# A nanobody against a Proteus cupin domain protein

The surface this nanobody covers on its target, a cupin domain-containing protein from Proteus, is made of several loops, a short helix and a group of largely hydrophobic strand residues. Charged side chains lie among and around them. The structures and binding effects described here are a model's plausible guesses, and none has been measured.

Target sequence: MNNKIKKEINMSFFLDKEIEIEKVELGITRKILSRSKNMMVVKVFFDKDIEGKKHTHPHEQMVYILSGRFEYYIENESRILNKGDSVYIASGKYHYCKSLSEGVLLDIFTPSREDFIY

Starting nanobody (VHH): QVQLVETGGGSVQAGDSLTLSCAASERTFSRPVMGWYRQVPGKEREPVAALFRRLGITNYADSVEGRFTISRDNAKNTMYLRMSSLKPEDTAVYYCAALQPGKYYGGDLYWGQGTQVTVSS

Computed backbone of the complex, before any changes:
Amino acid sequence: MNNKIKKEINMSFFLDKEIEIEKVELGITRKILSRSKNMMVVKVFFDKDIEGKKHTHPHEQMVYILSGRFEYYIENESRILNKGDSVYIASGKYHYCKSLSEGVLLDIFTPSREDFIY
Amino acid sequence: QVQLVETGGGSVQAGDSLTLSCAASERTFSRPVMGWYRQVPGKEREPVAALFRRLGITNYADSVEGRFTISRDNAKNTMYLRMSSLKPEDTAVYYCAALQPGKYYGGDLYWGQGTQVTVSS
């Protein structure tokens, strides 16, 4: 485990077809894509009508919508997001989303979400 | 089993210093991300400081940078928050926290019971 993780951290190329999809919870799966110690990109797949749990973490996060339609909530604000839209979530802000269709988004974190790996 | 216990809260005057301690089990203390949050009644908990263990770095909220220092003592499984130049706006309940792997999409942030810090003018 540790040697594989260290090897992946030093890699430049992370090919999507070689990354196994991971179940997270009902209606949500993901692939942990490229990463370093300070950055991580995760692709997340939502079934239609899935509401993620409201949460917080010390990482900064950006979201980019690859496909589908989402309602995204940050603190007391919300917006409907479509393909090509993006979001910035500052450290510690409470956030969650609802998928309004099947959809795919990218989550980008700094620092790396090592809690997803260990 | 996550056990986090905060101590060291109290009442102080503006400009004073105070150090909070967070005792954790060895398993919890080994987590890659730990930190401090604080909460003013009627608001969500907000981040104060975070320790990213494998990266060896710390991050601070803008409002406390330069005044607060997070640190740890691995032999005692204890994390600290040293707070200096305290201001009335630092008045809050302070929670230590650990980010655990979990069954939820955003991860699971676990909390201690909190310790009150009150800063008077």

Residues are numbered sequentially along each chain, not by an antibody scheme. At the start, the binder's CDR2 lies against target Pro58, His59, Pro111 and Glu114, while CDR3 places Tyr105 among target Ile28, Val44, Phe46 and His55. Framework residues meet the target around Lys54, Thr56 and Gly92.

Each mutant is made from, and compared with, the best design so far, called the reference. All mutations are in the binder.

## Pro32 to Thr

Changing Pro32 to Thr in CDR1 gives a predicted gain, and the mutant becomes the reference. The proline rests against target Glu114, whereas the threonine makes no lasting contact. Direct contacts therefore do not explain the gain, though removing proline's backbone restriction may let the loop settle better.

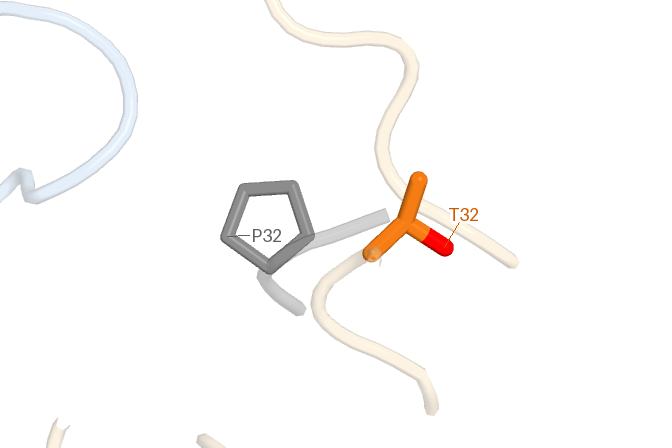
Pro32 to Thr, with the old binder laid onto the new pose, the old side chain gray and the new one orange; target residues, blue in these close-ups, are too distant to be drawn here. These views use one predicted model apiece and draw its polar contacts as dashes; the text goes by what most predictions agree on, which may be fewer bonds.

## Asp108 to Gly

With Asp108 to Gly in CDR3, predicted binding is reduced. The aspartate hydrogen-bonds to the backbone of target Thr56, and glycine offers nothing in its place. Binder Tyr105 picks up a hydrogen bond to target Asp107, apparently too little to compensate.

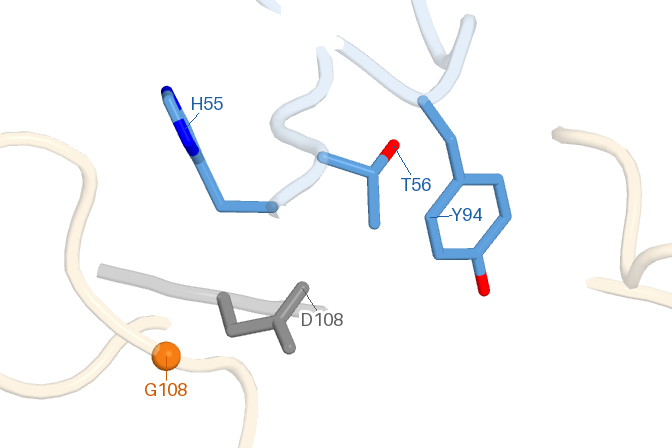
Asp108 to Gly, with target His55, Thr56 and Tyr94.

## Ile57 to Thr

The Ile57 to Thr mutant, in CDR2, is expected to be a weaker binder. Isoleucine lies against target Lys37 and Pro111, contacts that the smaller, more polar threonine gives up. This spot probably prefers a hydrophobic group. The framework also shifts: binder Tyr37 moves from target Ser91 and Gly92 to Thr56, and binder Glu44 trades its salt bridge with target Lys93 for one with Lys54.

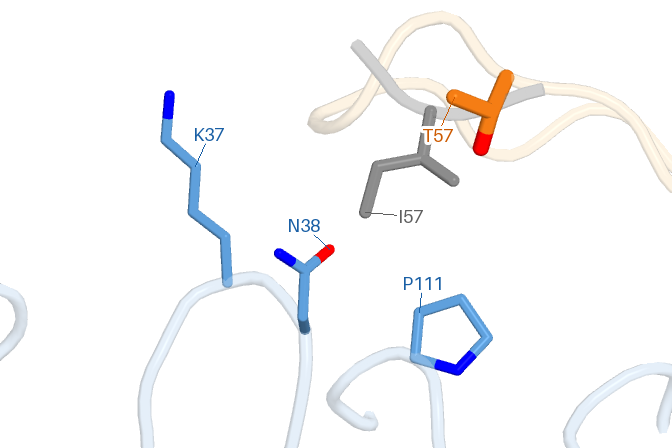
Ile57 to Thr, with target Lys37, Asn38 and Pro111.

## Gly106 to Ile

Replacing Gly106 with Ile in CDR3 brings a large predicted loss. Glycine grazes target Arg113 and Phe116, while isoleucine only brushes His55. Such light contacts say little, but a branched side chain may block a loop shape that glycine allows.

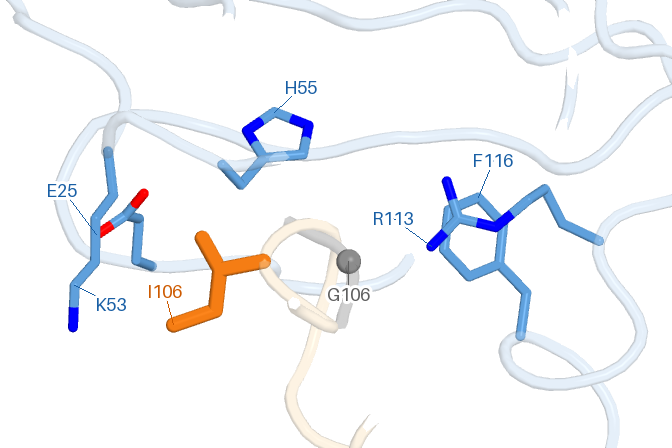
Gly106 to Ile, with target Glu25, Lys53, His55, Arg113 and Phe116.

## Arg31 to Ile and Phe52 to Tyr

Arg31 to Ile in CDR1 and Phe52 to Tyr in CDR2 together improve predicted binding, and both are carried forward. Neither residue at position 31 holds a contact, and Tyr52 sits on target Pro58, His59 and Pro111 just as phenylalanine does. What is new lies nearby: target Glu114 now forms hydrogen bonds with binder Thr32 and the backbones of binder Arg54 and Leu55. That network may account for the gain, but neither mutation can be credited alone.

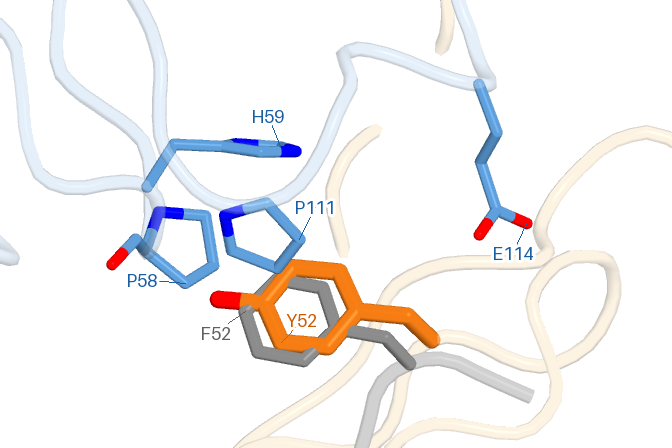
Phe52 to Tyr, with target Pro58, His59, Pro111 and Glu114.

## Tyr52 to Ser

Tyr52 to Ser leaves the nanobody far less likely to bind, by the model. The mutant cannot be placed on the target with confidence, so its contacts are unknown. Serine is presumably too small to replace the ring covering target Pro58, His59 and Pro111.

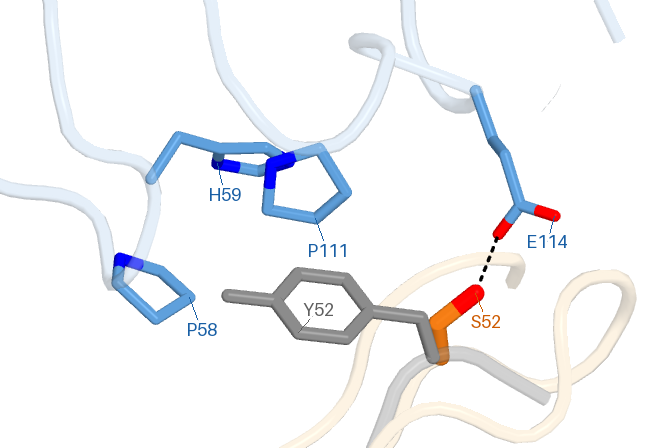
Tyr52 to Ser, with target Pro58, His59, Pro111 and Glu114.

## Lys103 to Arg

Predicted binding is essentially unchanged by Lys103 to Arg in CDR3, so the reference keeps lysine. Lysine only skims target Val24, and arginine finds no steady partner. The swap preserves the charge and has little contact to disturb.

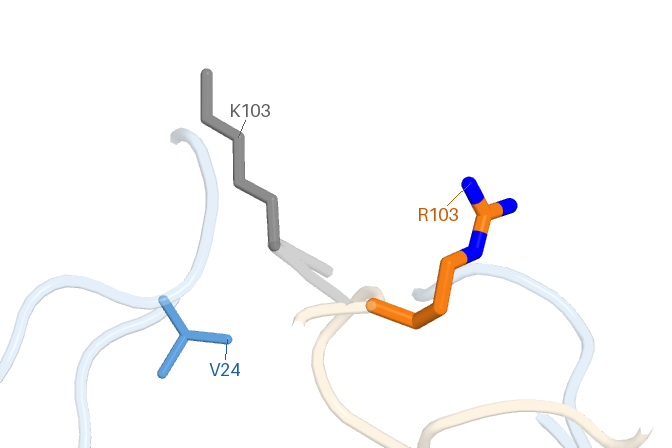
Lys103 to Arg, with target Val24.

## Pro101 to Asp

Pro101 to Asp, in CDR3, is a predicted loss. Both residues make only glancing contact with target Asp115. Elsewhere, binder Thr32 loses its hydrogen bond to target Glu114, binder Val33 leaves that same residue, and binder Leu99 moves from target Asp115 to Pro58. Losing proline's rigidity may unsettle the loop, and a negative charge beside the acidic helix could add to the cost.

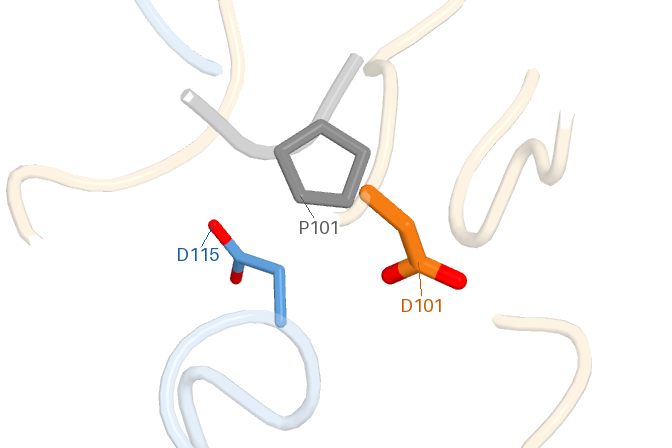
Pro101 to Asp, with target Asp115.

## Tyr104 to Arg

Tyr104 to Arg in CDR3 makes about no difference to predicted binding and is not kept. In this reference, the tyrosine just reaches target Val24 and Glu25, and arginine just reaches Val24. A side chain so loosely engaged probably has little to lose.

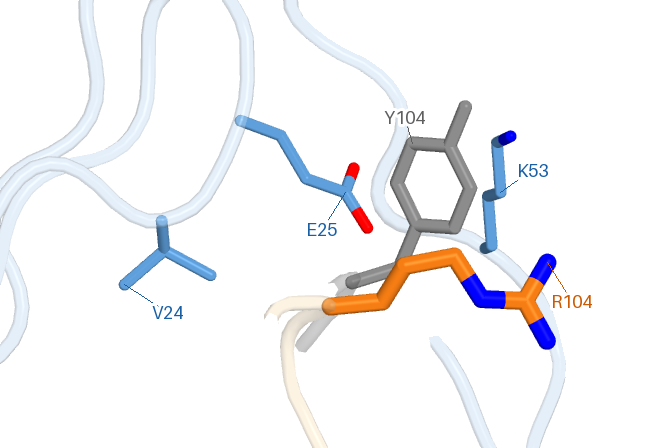
Tyr104 to Arg, with target Val24, Glu25 and Lys53.

## Asp108 to Gly, with Ile31 and Tyr52 present

Asp108 to Gly now yields a predicted gain and becomes the reference. Here the aspartate has no steady contact, so removing it no longer costs a hydrogen bond to target Thr56, which the glycine lightly touches.

CDR3 rearranges. The backbones of binder Gly102 and Lys103 form hydrogen bonds to target Asp115 and Arg113, and binder Leu99 moves from target Asp115 to Pro58. Backbone hydrogen bonds from binder Leu55 to target Lys37 and from binder Tyr105 to target Glu25 are lost. Binder Tyr104 is now seated among the target's strands. Glycine's flexibility plausibly permits this fit, and the opposite outcomes of one mutation show how much its surroundings matter.

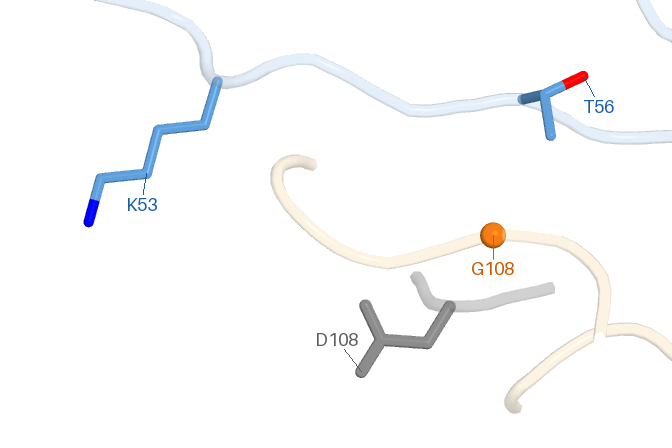
Asp108 to Gly, with target Lys53 and Thr56.

## Arg53 to Leu

Predicted binding falls sharply with Arg53 to Leu in CDR2. Arginine has only a marginal contact with target Glu114, and leucine has none. However, binder Arg54 and Leu55 lose their backbone hydrogen bonds to that glutamate, and binder Val33 stops packing against it. New hydrogen bonds from binder Tyr52 to the backbone of target Pro58 and from binder Leu55 to target Lys37 do not make up for this. Arg53 may position the loop or supply favorable charge near the acidic helix.

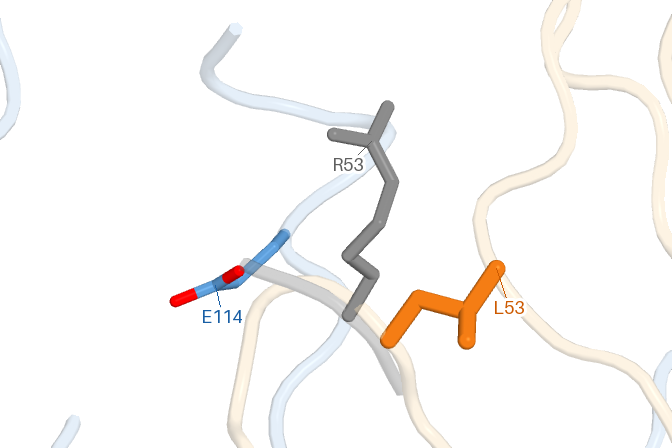
Arg53 to Leu, with target Glu114.

## Tyr52 to His and Gly107 to Pro

Combining Tyr52 to His with Gly107 to Pro in CDR3 produces a large predicted loss. No reliable complex emerges. In the reference, Tyr52 packs against target His59 and Pro111, while Gly107 passes close to target Lys54, His55 and Thr56. A smaller, more polar ring or a stiffened backbone could each be responsible.

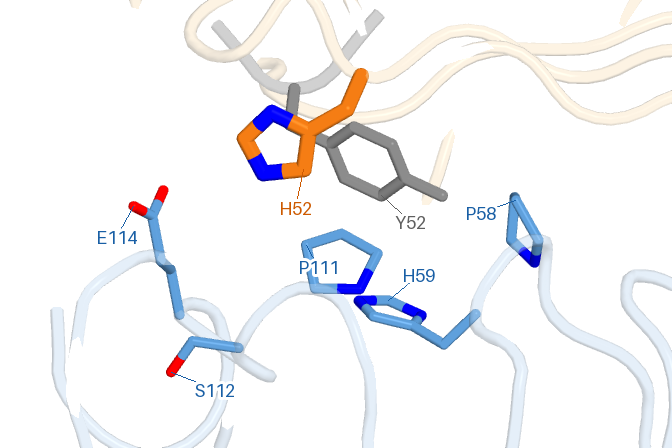
Tyr52 to His, with target Pro58, His59, Pro111, Ser112 and Glu114.

## Asn59 to Asp and Tyr104 to Phe

The mutant carrying Asn59 to Asp in CDR2 and Tyr104 to Phe is expected to be a much weaker binder. Position 59 loses only a faint contact with target Pro111. Tyr104, by contrast, fills a pocket lined by target Val24, Arg30, Val42, Val44, Asp107, Phe109 and Phe116. It hydrogen-bonds to target Asp107 and, through its backbone, to target His55.

Phenylalanine retains only target Val24. The backbone bonds of binder Gly102 and Lys103 disappear too, and binder Tyr105 leaves target Ile28. The tyrosine hydroxyl may anchor the ring, but the added charge at position 59 could also be at fault.

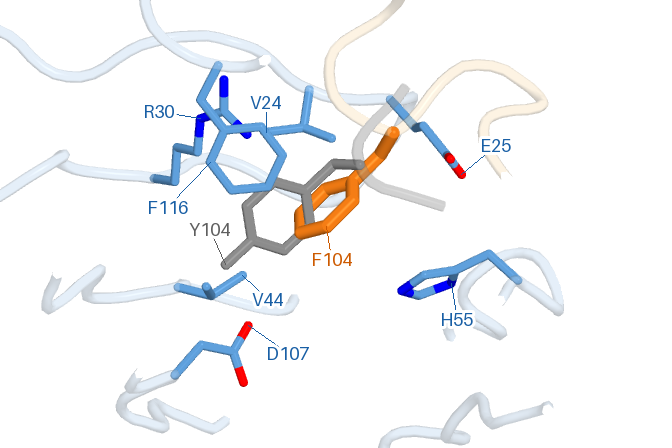
Tyr104 to Phe, with target Val24, Glu25, Arg30, Val44, His55, Asp107 and Phe116.

## Tyr104 to Gly

Tyr104 to Gly alone reduces predicted binding. Glycine merely skirts target Val24, Arg30 and Phe116, and binder Gly102 and Lys103 again lose their backbone bonds. Binder Tyr105 takes over the hydrogen bond to target Asp107, which may cushion the loss. Tyr104 appears to matter once it is seated, unlike when arginine replaced it. Since removing the whole ring costs less than the preceding pair, the missing hydroxyl may not fully explain that result.

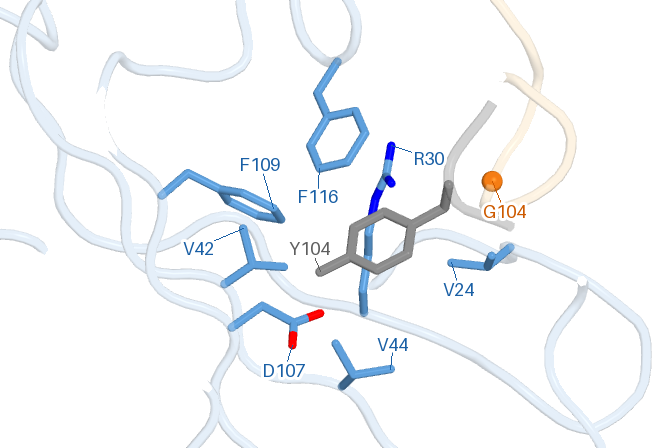
Tyr104 to Gly, with target Val24, Arg30, Val42, Val44, Asp107, Phe109 and Phe116.

## Thr32 to Pro and Tyr52 to Phe

Restoring the starting residues with Thr32 to Pro and Tyr52 to Phe makes the nanobody less likely to bind, by the model. Phenylalanine still covers target His59 and Pro111 and also reaches Pro58, but proline cannot keep threonine's hydrogen bond to target Glu114. Binder Val33, Arg54 and Leu55 also lose packing or backbone bonds to that glutamate. The weakened network is the likely cause, though the two mutations' shares are unknown.

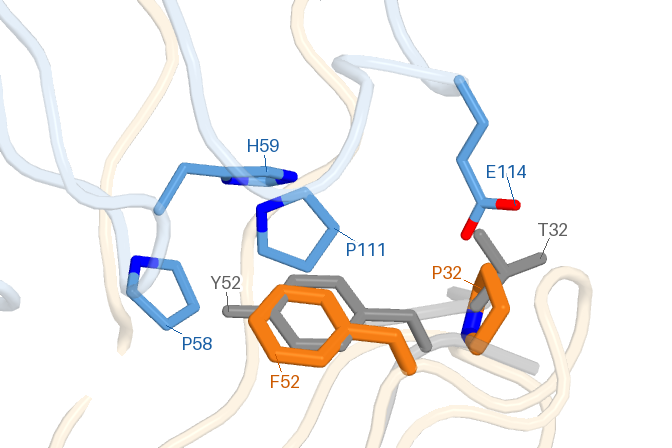
Thr32 to Pro and Tyr52 to Phe, with target Pro58, His59, Pro111 and Glu114.

## Tyr52 to Arg and Gly102 to Pro

A large predicted loss follows Tyr52 to Arg paired with Gly102 to Pro in CDR3. The model finds no trustworthy pose. Arginine removes the aromatic ring from target His59 and Pro111, while proline lacks the backbone NH with which Gly102 probably bonds to target Asp115. Either change might be enough.

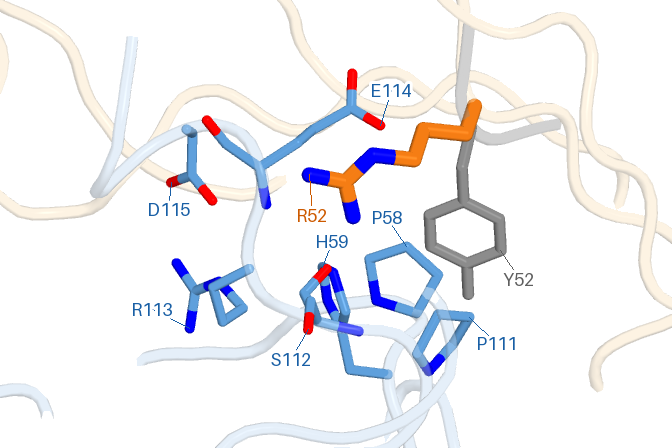
Tyr52 to Arg, with the mutant laid onto the earlier design's pose and target Pro58, His59 and Pro111 through Asp115 shown.

## Pro101 to His

With Pro101 to His, the nanobody is expected to bind far more weakly. Proline's light contact with target Asp115 disappears. More tellingly, binder Gly102 and Lys103 lose their backbone bonds and binder Tyr104 leaves target Arg30, although binder Tyr52 and Tyr105 gain hydrogen bonds. Since both aspartate and histidine fare worse here, proline probably serves to shape CDR3.

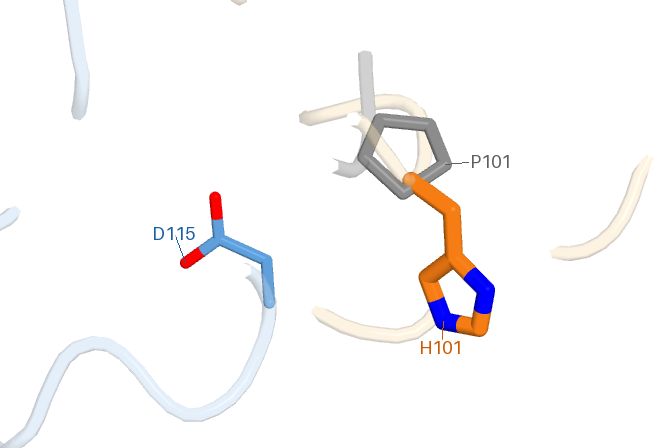
Pro101 to His, with target Asp115.

## Gly106 to Ile, with Gly108 present

Gly106 to Ile is again a predicted loss, though a less severe one. In this reference, glycine forms a backbone-to-backbone hydrogen bond with target Lys53, which isoleucine exchanges for packing. Binder Gly102 and Lys103 lose their backbone bonds, and binder Tyr104 leaves target Val24. Both isoleucine mutants suggest that this position needs glycine's small size or freedom.

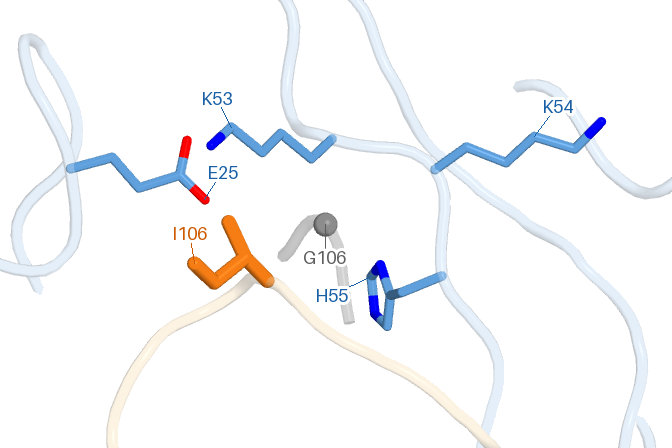
Gly106 to Ile, with target Glu25, Lys53, Lys54 and His55.

## The resulting design

The best design combines Arg31 to Ile, Pro32 to Thr, Phe52 to Tyr and Asp108 to Gly. It is expected to be a much stronger binder than the starting nanobody, and its interface is modelled with confidence.

Final nanobody: QVQLVETGGGSVQAGDSLTLSCAASERTFSITVMGWYRQVPGKEREPVAALYRRLGITNYADSVEGRFTISRDNAKNTMYLRMSSLKPEDTAVYYCAALQPGKYYGGGLYWGQGTQVTVSS

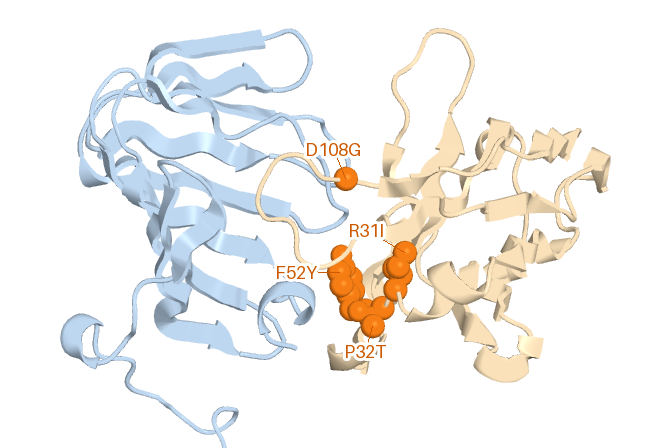
The whole final complex, with the target pale blue, the binder pale orange and the side chains that differ from the start as orange spheres.

## What this target wants

The predictions favor a large aromatic ring at binder position 52, against target His59 and Pro111, and a hydrophobic Ile57 against target Lys37 and Pro111. The better designs surround target Glu114 with hydrogen bonds from binder Thr32 and the backbones of Arg54 and Leu55, with Arg53 apparently in support.

In CDR3, they favor Tyr104 in the strand pocket, bonded to target Asp107. Binder Tyr105 packs beside it on target Ile28, Phe46 and His55, although no mutant tests that position. Binder Pro101 and Gly106 seem to maintain the shape that lets the loop's backbone reach target Asp115, Arg113 and Lys53. Gly108 is favored only in the later setting, where the aspartate it replaces has no steady partner.

The predictions argue against a small polar residue at binder position 52 or 57, bulk at 106, and replacing Arg53, Pro101 or a seated Tyr104. Histidine or arginine at 52, proline at 102 or 107, and aspartate at 59 are suspect, but were tried only in pairs. A residue that hardly touches the target is not necessarily free to change, because it may hold in place the neighbors that do.